A binder for this site on CcdB, a toxin from Enterobacterales, had to reconcile different kinds of chemistry. One loop placed an aromatic ring beside an acidic side chain, the adjoining strand offered backbone groups for hydrogen bonding, and a neighbouring patch mixed small polar and aliphatic residues. The binder was a nanobody, numbered here sequentially along its chain. All structures and binding outcomes below came from prediction, and none was measured.

Target sequence: MCFQFDVYRNPSDRTLEYQPYFMIIQHDFYDDLSTRLIVPLSYHNHLRGHSNAATPLVNIEFQTYFLNTANITHVETKKLNNKNYVCNLRSARSSVLAGIDALITNT

Starting nanobody sequence: EVQLVESGGGLVQTGDSLRLSCAASGSLSSDSSMAWFRQAPGKQRELVARVTYDGRAYYADFAKVRFTISRDTAKQTVYLQMSSLRPEDTAVYYCAVQDYSGIYWGQGTQVTVSS

Modelled complex:
């Protein structure tokens, strides 16, 4: 069972060095779907040097990452593995929603 | 803003125990973590232990047997119980707090273990 704002370690060896985690952004009301919308988390020091509303910062395991909202994608729910679970960041809800809003509505 | 006040450091002898305390001001979120890091002269700062809001603890390999981290959520205080101290444990010990708004650090408390 996975929930909105759950953070997982990225299992893909190809992208792990750039995107060590991803976050589920899909609302729990839609938990019967076979996929989950996610946003990758990218290393803070690999980007433009400034965060903006569309790339809010989050803290995982005492390090800071960008929420890379421009790269919203999905994963199959059945491929989520509890061994890769890290934490739930529900406290970041306002920042996450502001990031998505910035991309979609420029507000 | 979260401010951290550490206490409990000092000079002790090999084999002694010490308990470090760190109190956080302000409200912490339910996904917050508290931790102890240390930095010996000439070395990089390293994690000693961290504890989640719900009490799950994680330890560096060197600390697993001899140190215990605990957290009093009501007092917003984290403790590090250090036992069987060795000279290689000599370092400045830093309290740290992480929540969604930031990562906050204390000023550090010196622990010195003499032979």
């Amino acid at each position: 069972m996975c929930f909105q704002f759950d953070v997982y370690r990225n299992p893909s060896d190809r992208t792990l060095e750039y995107q060590p985690y991803f976050m589920i952004i899909q609302h729990d009301f839609y938990d019967d779907l076979s996929t989950r919308l996610i946003v990758p988390l990218s290393y803070h020091n690999h980007l433009r040097g400034h965060s903006n509303a569309a790339t809010p910062l989050v803290n995982i395991e005492f390090q800071t990452y960008f929420l890379n909202t421009a790269n919203i994608t999905h994963v199959e729910t059945k491929k989520l593995n509890n061994k890769n679970y890290v934490c739930n960041l529900r406290s970041a809800r306002s920042s996450v929603l502001a990031g998505i809003d910035a991309l979609i509505t420029n507000t | 803003e979260v401010q951290l006040v550490e206490s409990g450091g000092g000079l002790v002898q090999t084999g002694d125990s010490l308990r470090l305390s760190c109190a956080a001001s302000g409200s912490l979120s339910s996904d917050s973590s508290m931790a102890w890091f240390r930095q010996a002269p000439g070395k990089q700062r390293e994690l000693v232990a961290r504890v989640t809001y719900d009490g799950r603890a994680y330890y560096a390999d060197f600390a697993k047997v001899r140190f215990t981290i605990s957290r009093d959520t009501a007092k917003q205080t984290v403790y590090l119980q250090m036992s069987s101290l060795r000279p290689e444990d000599t370092a400045v010990y830093y309290c740290a707090v992480q929540d969604y708004s930031g990562i906050y650090w204390g000023q550090g408390t010196q622990v010195t273990v003499s032979s």

In the starting model, the nanobody's Ser33, Ala35, Phe37, Arg50, Ala96, Gln98 and Ile103 gathered around the target's Phe62, and Arg50 formed a salt bridge with the target's Glu61. The binder's CDR3 loop ran past target Asn59 and placed Tyr100 against target Ser91 and Ala92, while Asp31 in CDR1 met target Leu89 and Ser91. Every substitution was made in the nanobody, and each candidate was built from, and compared with, the best design so far.

The predicted binding call for Gln98Asn/Tyr100Trp, both in CDR3, was a large gain. Gln98 had hydrogen-bonded to the target backbone at Glu61 and Phe62, whereas the shorter Asn98 did so at Asn59 and Phe62. Trp100 kept the tyrosine's packing, reached target Ser95, and formed hydrogen bonds with Asn59 and the Ser91 backbone. Elsewhere, the binder's Arg56 gained a bond to the backbone of target Val86, while its Asp31, Ser33 and Asp99 lost contacts. A closer amide fit and a broader ring could both have helped, and the pair was carried forward.

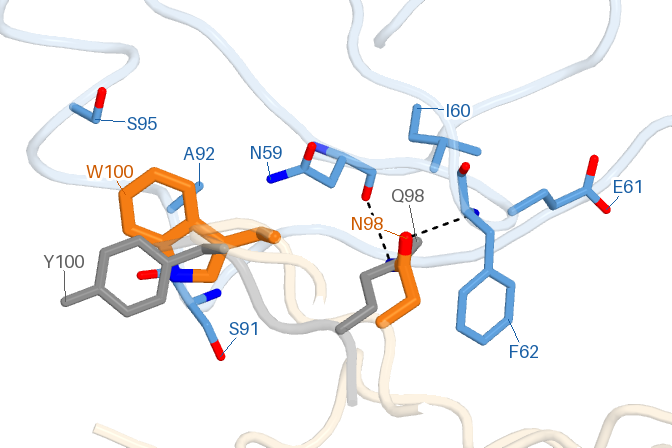
Gln98Asn/Tyr100Trp near target Asn59 to Phe62, Ser91, Ala92 and Ser95, with old side chains in gray, new ones in orange and target residues in blue. Only one of the repeated predictions is pictured each time, with dashes for its possible hydrogen bonds; the text follows the consensus of the predictions, so the two can differ.

When the binder carried Val97Gly/Asn98Gln, its affinity was predicted to fall sharply. The complex could not be modelled reliably, so no new contacts could be assigned. Val97 had only grazed target Phe62, but glycine may have made CDR3 more flexible, and glutamine lengthened the amide side chain that had bonded to the target backbone. Neither substitution was kept.

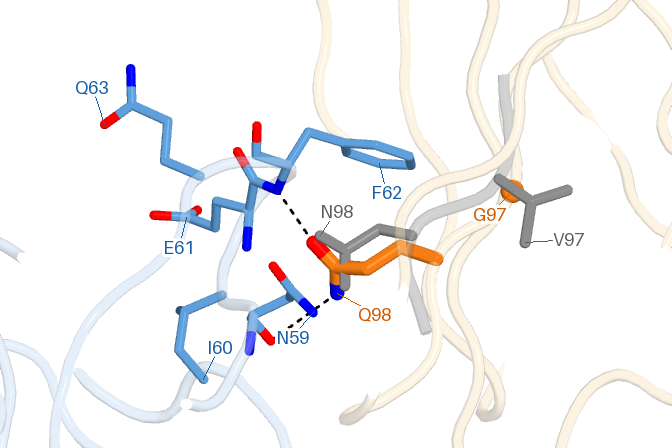
Val97Gly/Asn98Gln beside target residues Asn59 to Gln63.

Introducing Ser33Asn/Asn98Leu gave much looser predicted binding, with no dependable pose. Ser33 in CDR1 had made only marginal contact with target Phe62. Leucine is close to asparagine in size but has no side-chain donor or acceptor, so it could not have replaced the bonds to Asn59 and Phe62. That was a plausible cause, although the pair was tested, and discarded, together.

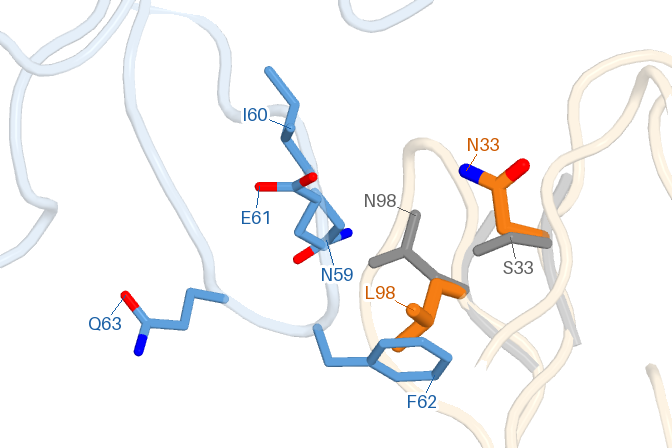
Ser33Asn/Asn98Leu laid onto the earlier design's pose, near target Asn59 to Gln63.

For Ser30Gly/Asn98Thr, the computed call was a large loss, and the binder's placement was again uncertain. Ser30 in CDR1 had lain at the fringe of the interface near target Ser91. Threonine kept position 98 polar, but its short, branched side chain probably could not span the backbone groups reached by asparagine. The candidate was set aside.

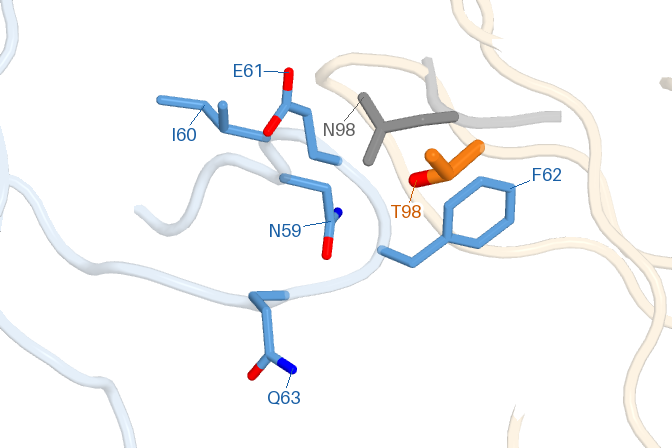
Asn98Thr alongside target Asn59 to Gln63.

With Asp99Ser/Gly102Gln in CDR3, affinity was predicted to rise. Both positions merely brushed target Asn59 before and after, and the binder's Ile103 lost its packing against target Gln63, so the contacts did not explain the gain. Removing a negative charge or replacing a flexible glycine might have favored the bound shape of the loop. Both substitutions entered the best design so far.

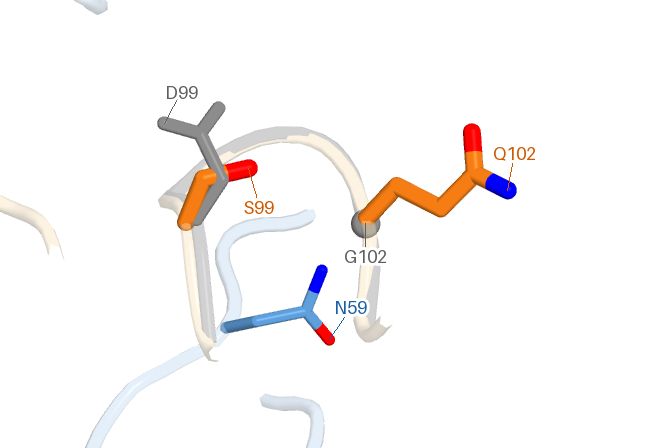
Asp99Ser/Gly102Gln next to target Asn59.

Introducing Asn98Gln alone led to far weaker predicted binding and left no trustworthy pose. The amide chemistry was unchanged, so this candidate isolated the effect of an extra methylene group. The fit against the backbone of target Asn59 and Phe62 appeared to depend on side-chain length, and Asn98 was retained.

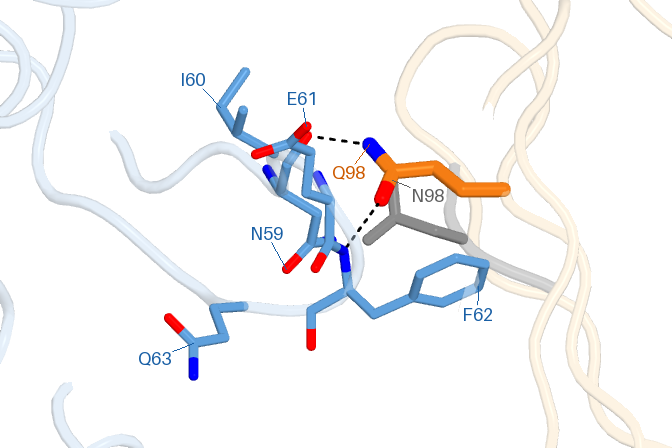
Asn98Gln with target residues Asn59 to Gln63.

The modelled call for Asn98Lys/Ser101Thr was a large loss, with the binding geometry unresolved. Ser101 in CDR3 had scarcely met target Asn59. Lysine put a long, charged side chain where a compact neutral amide had lain against the target backbone, which seemed the likelier source of trouble. Neither change went forward.

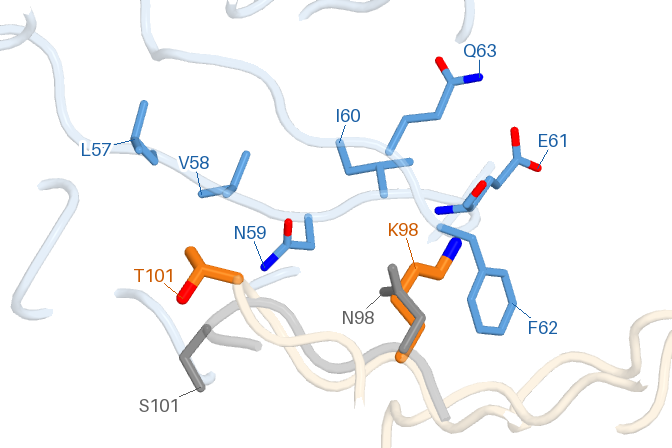
Asn98Lys/Ser101Thr laid onto the earlier design's pose, beside target Leu57 to Gln63.

A binder carrying Arg56Thr/Trp100Tyr was expected to lose much of its affinity. Arg56 in CDR2 had packed against target Tyr85 and bonded to the Val86 backbone, while the shorter threonine made no lasting contact. Tyr100 still engaged target Ser91 but lacked the tryptophan's contacts with Asn59, Ala92 and Ser95, and the binder's Asp31 left target Leu89. New bonds from Ser33 and Asn98 to target Glu61 apparently did not compensate. Either substitution could have been costly, and both were dropped.

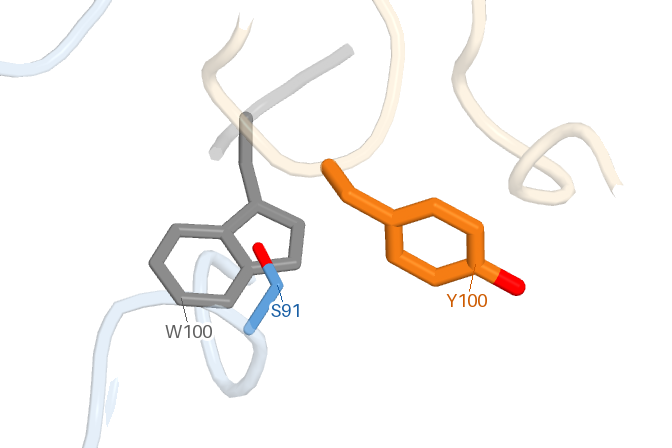
Trp100Tyr at target Ser91, with the old binder laid onto the new pose.

Introducing Arg50Trp/Ile103Val loosened predicted binding. Tryptophan at CDR2 position 50 still packed against target Phe62 but gave up the salt bridge to Glu61. It also removed a positive charge that had sat close to the target's Arg9, evidently without net benefit. Val103 touched Asn59 and Phe62 as isoleucine had, making the lost salt bridge the more likely explanation. The best design so far was unchanged.

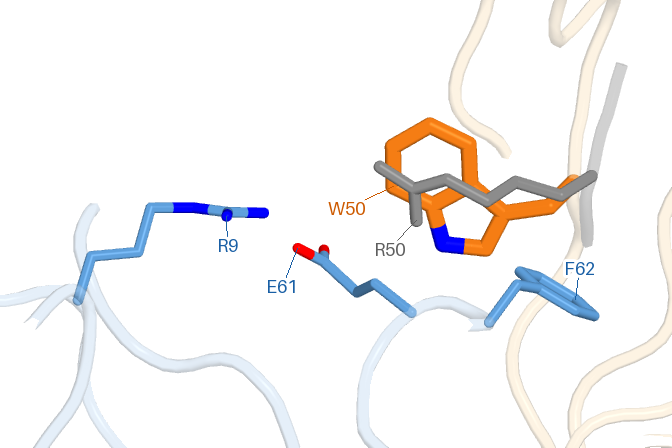
Arg50Trp near target Arg9, Glu61 and Phe62.

The predicted call for Ser33Leu was a gain. Where serine had hardly reached target Phe62, leucine packed against both that ring and Glu61. The binder's Trp100 also gained contact with target Leu89, while Arg50 came off Phe62 but kept its salt bridge. The larger aliphatic side chain probably filled spare room beside the ring, and this substitution was carried forward.

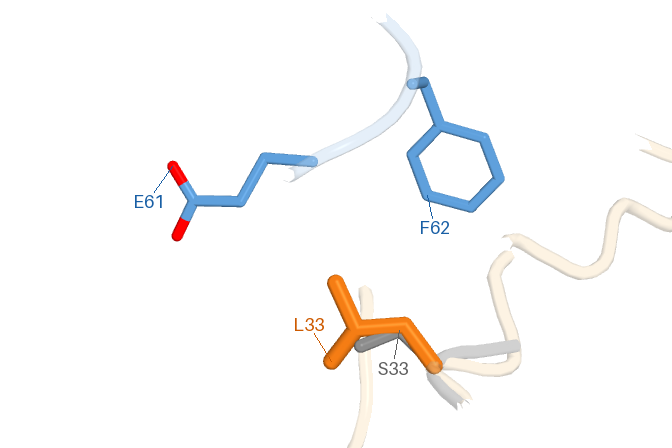
Ser33Leu against target Glu61 and Phe62.

When the binder carried Trp100Leu/Ile103Leu, its computed affinity dropped steeply. The pose shifted, and Leu100 engaged only target Ser91, losing the tryptophan's bonds to Asn59 and its packing across Leu89, Ala92 and Ser95. The binder's Asp31, which had regained its bond to Ser91, lost that and its Leu89 contact, although Asn98 and Ser101 found new backbone partners. Leu103 kept the partners of isoleucine, so the smaller side chain at 100 was the stronger suspect. The pair was discarded.

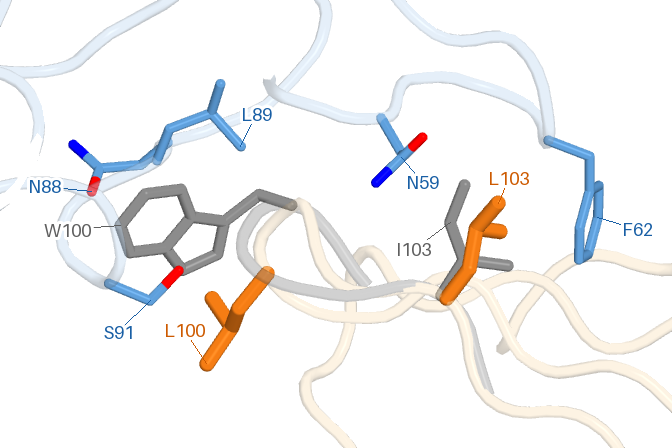
Trp100Leu/Ile103Leu near target Asn59, Phe62, Leu89 and Ser91, with the old binder laid onto the new pose.

Introducing Asn98Gln into the design that now held Leu33 gave much weaker predicted binding. This time a pose was obtained, in which glutamine bonded to the backbone of target Asn59 and Phe62 just as asparagine had. However, the binder's Asp31 and Trp100 both lost their packing against target Leu89. The longer side chain may have kept its own bonds at the expense of the fit nearby. Asn98 stayed.

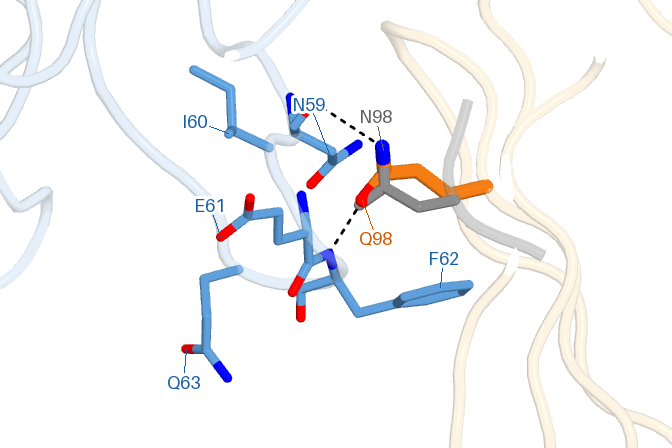
Asn98Gln beside the target segment from Asn59 to Gln63.

For Leu33Ser/Val97Met, the predicted call was a large loss. Ser33 touched target Phe62 but not Glu61, the binder's Arg50 returned to Phe62, and Trp100 lost target Leu89, largely reversing the changes that leucine had brought. Methionine, like valine, made little contact with Phe62. Because the loss was larger than the earlier gain from leucine, Met97 may have added a cost of its own. Neither was adopted.

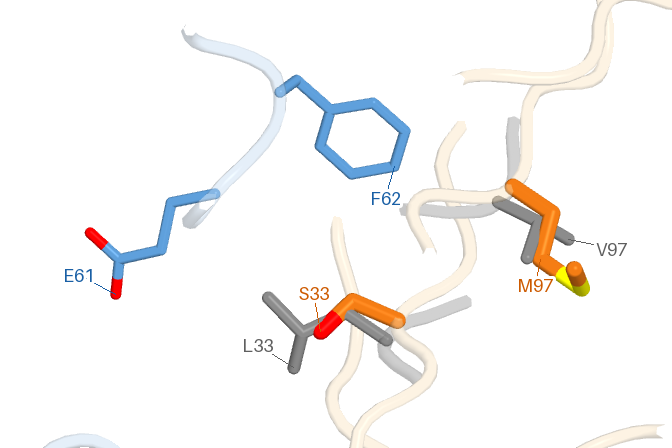
Leu33Ser/Val97Met near target Glu61 and Phe62.

With Arg50Glu/Val97Ile, affinity was predicted to fall sharply, and no credible complex emerged. Reversing the charge at position 50 would have replaced the salt bridge to target Glu61 with repulsion, probably outweighing any attraction to target Arg9. Val97Ile was a conservative change at a position with little target contact, though its effect was not separated. The candidate was not kept.

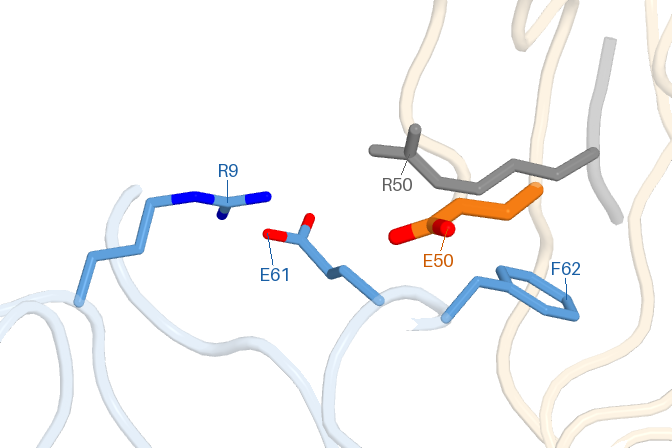
Arg50Glu with target Arg9, Glu61 and Phe62.

Introducing Asn98Gln/Gln102Gly resulted in far looser modelled binding. Gln98 added a backbone bond to target Glu61 and packing against Ile60, and the binder's Ser99 gained a bond to Asn59, while position 102 remained peripheral. Meanwhile Leu33 lost target Glu61 and Trp100 again lost target Leu89. Extra local hydrogen bonds therefore did not ensure a better prediction when packing elsewhere suffered, and both changes were rejected.

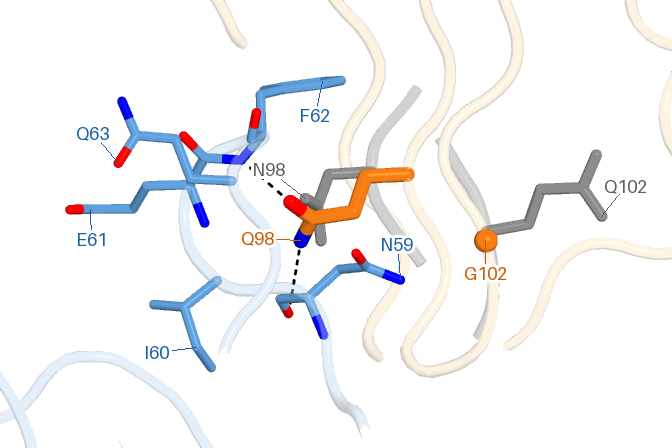
Asn98Gln/Gln102Gly along target Asn59 to Gln63.

The computed call for Ala96Ile/Gln102Ser, both in CDR3, was a loss. Isoleucine packed against target Phe62 as alanine had, serine stayed at the margin of target Asn59, and the binder's Arg50 regained contact with Phe62. These contacts offered no clear explanation, although a branched side chain at 96 might have crowded the ring. The pair was left behind.

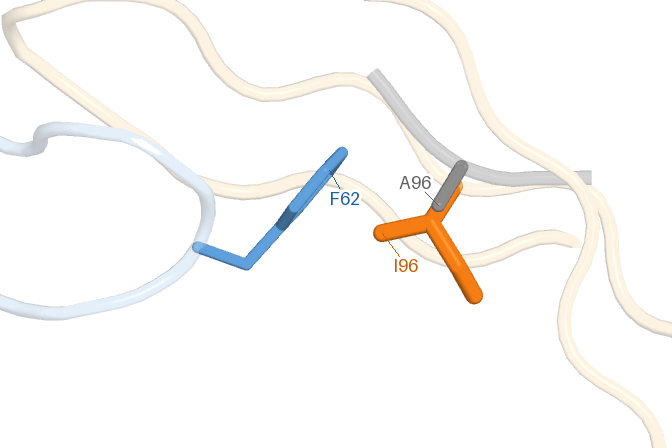
Ala96Ile against target Phe62.

When the binder carried Ala35Val in CDR1, its affinity was predicted to fall. Valine still contacted target Phe62 and Asn98 gained packing against target Ile60, but the binder's Leu33 lost its contact with Phe62. The added bulk probably shifted the ring within an already snug pocket, and alanine was retained.

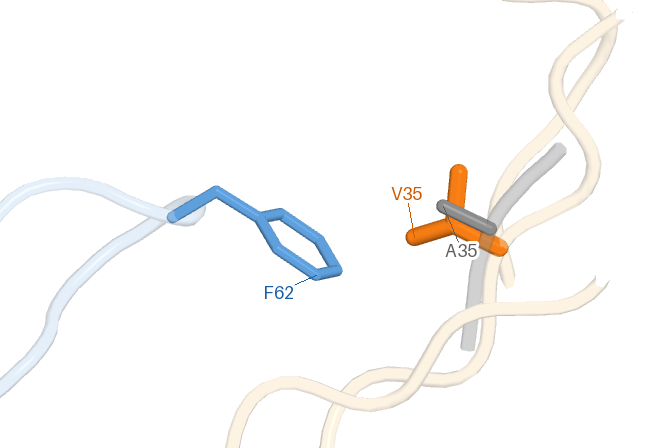
Ala35Val against target Phe62.

Introducing Asn98Leu/Trp100Tyr gave much weaker predicted binding and a displaced pose. Leu98 packed against target Asn59, Glu61 and Phe62 without bonding to their backbone, and Tyr100 kept only a glancing contact with Ser91. The binder's Asp31 also lost both target Leu89 and Ser91. Nonpolar packing at 98 apparently could not make up for the lost hydrogen bonds and ring surface, and the candidate was discarded.

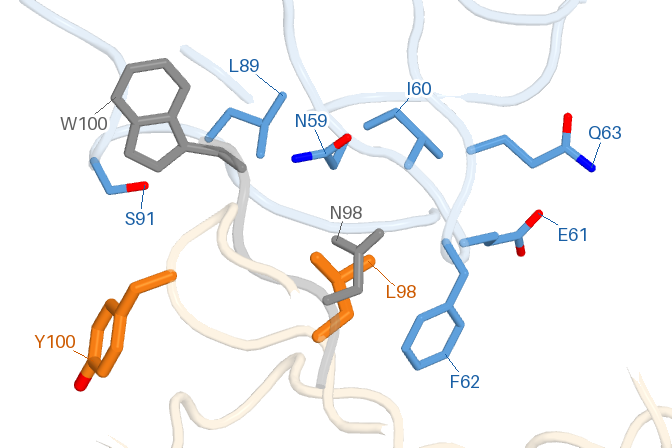
Asn98Leu/Trp100Tyr near target Asn59 to Gln63, Leu89 and Ser91.

The best design overall carried Ser33Leu/Gln98Asn/Asp99Ser/Tyr100Trp/Gly102Gln. It was predicted to bind far better than the starting nanobody, and its interface was modelled with confidence.

Final sequence: EVQLVESGGGLVQTGDSLRLSCAASGSLSSDSLMAWFRQAPGKQRELVARVTYDGRAYYADFAKVRFTISRDTAKQTVYLQMSSLRPEDTAVYYCAVNSWSQIYWGQGTQVTVSS

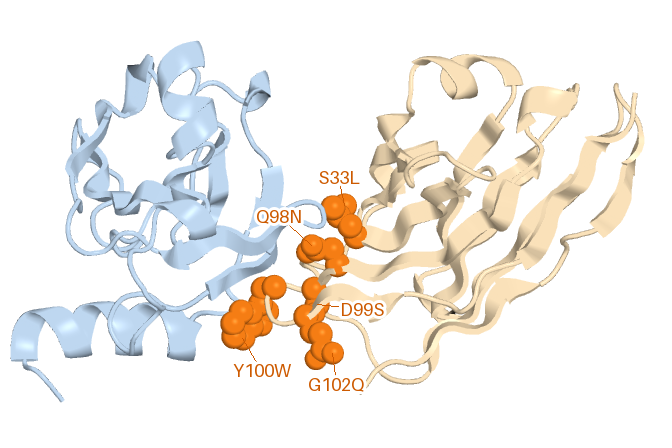
The whole final complex, with the target in pale blue, the binder in pale orange and the side chains that differ from the start as orange spheres.

Taken together, the predictions favored a binder that enclosed the target's Phe62, bonded to the backbone around it and extended to the patch between Leu89 and Ser95. Binder position 98 called for the short amide of asparagine. Glutamine was strongly disfavored even on its own, and every candidate with leucine, threonine or lysine there fared poorly. Position 100 favored the broad ring of tryptophan, with Asp31 meeting the same patch, although tyrosine and leucine were compared with it only alongside other changes.

Around Phe62, the predictions favored leucine at binder position 33 but a small alanine at 35 and, less certainly, at 96, with Phe37 and Ile103 completing the enclosure. Position 50 appeared to need a positive charge for target Glu61, despite the nearby Arg9. Ser99 and Gln102 were favored as a pair for reasons the contacts did not reveal. The changes to avoid were those that altered the length or polarity of residue 98, shrank residue 100, removed the charge partner of Glu61 or crowded Phe62.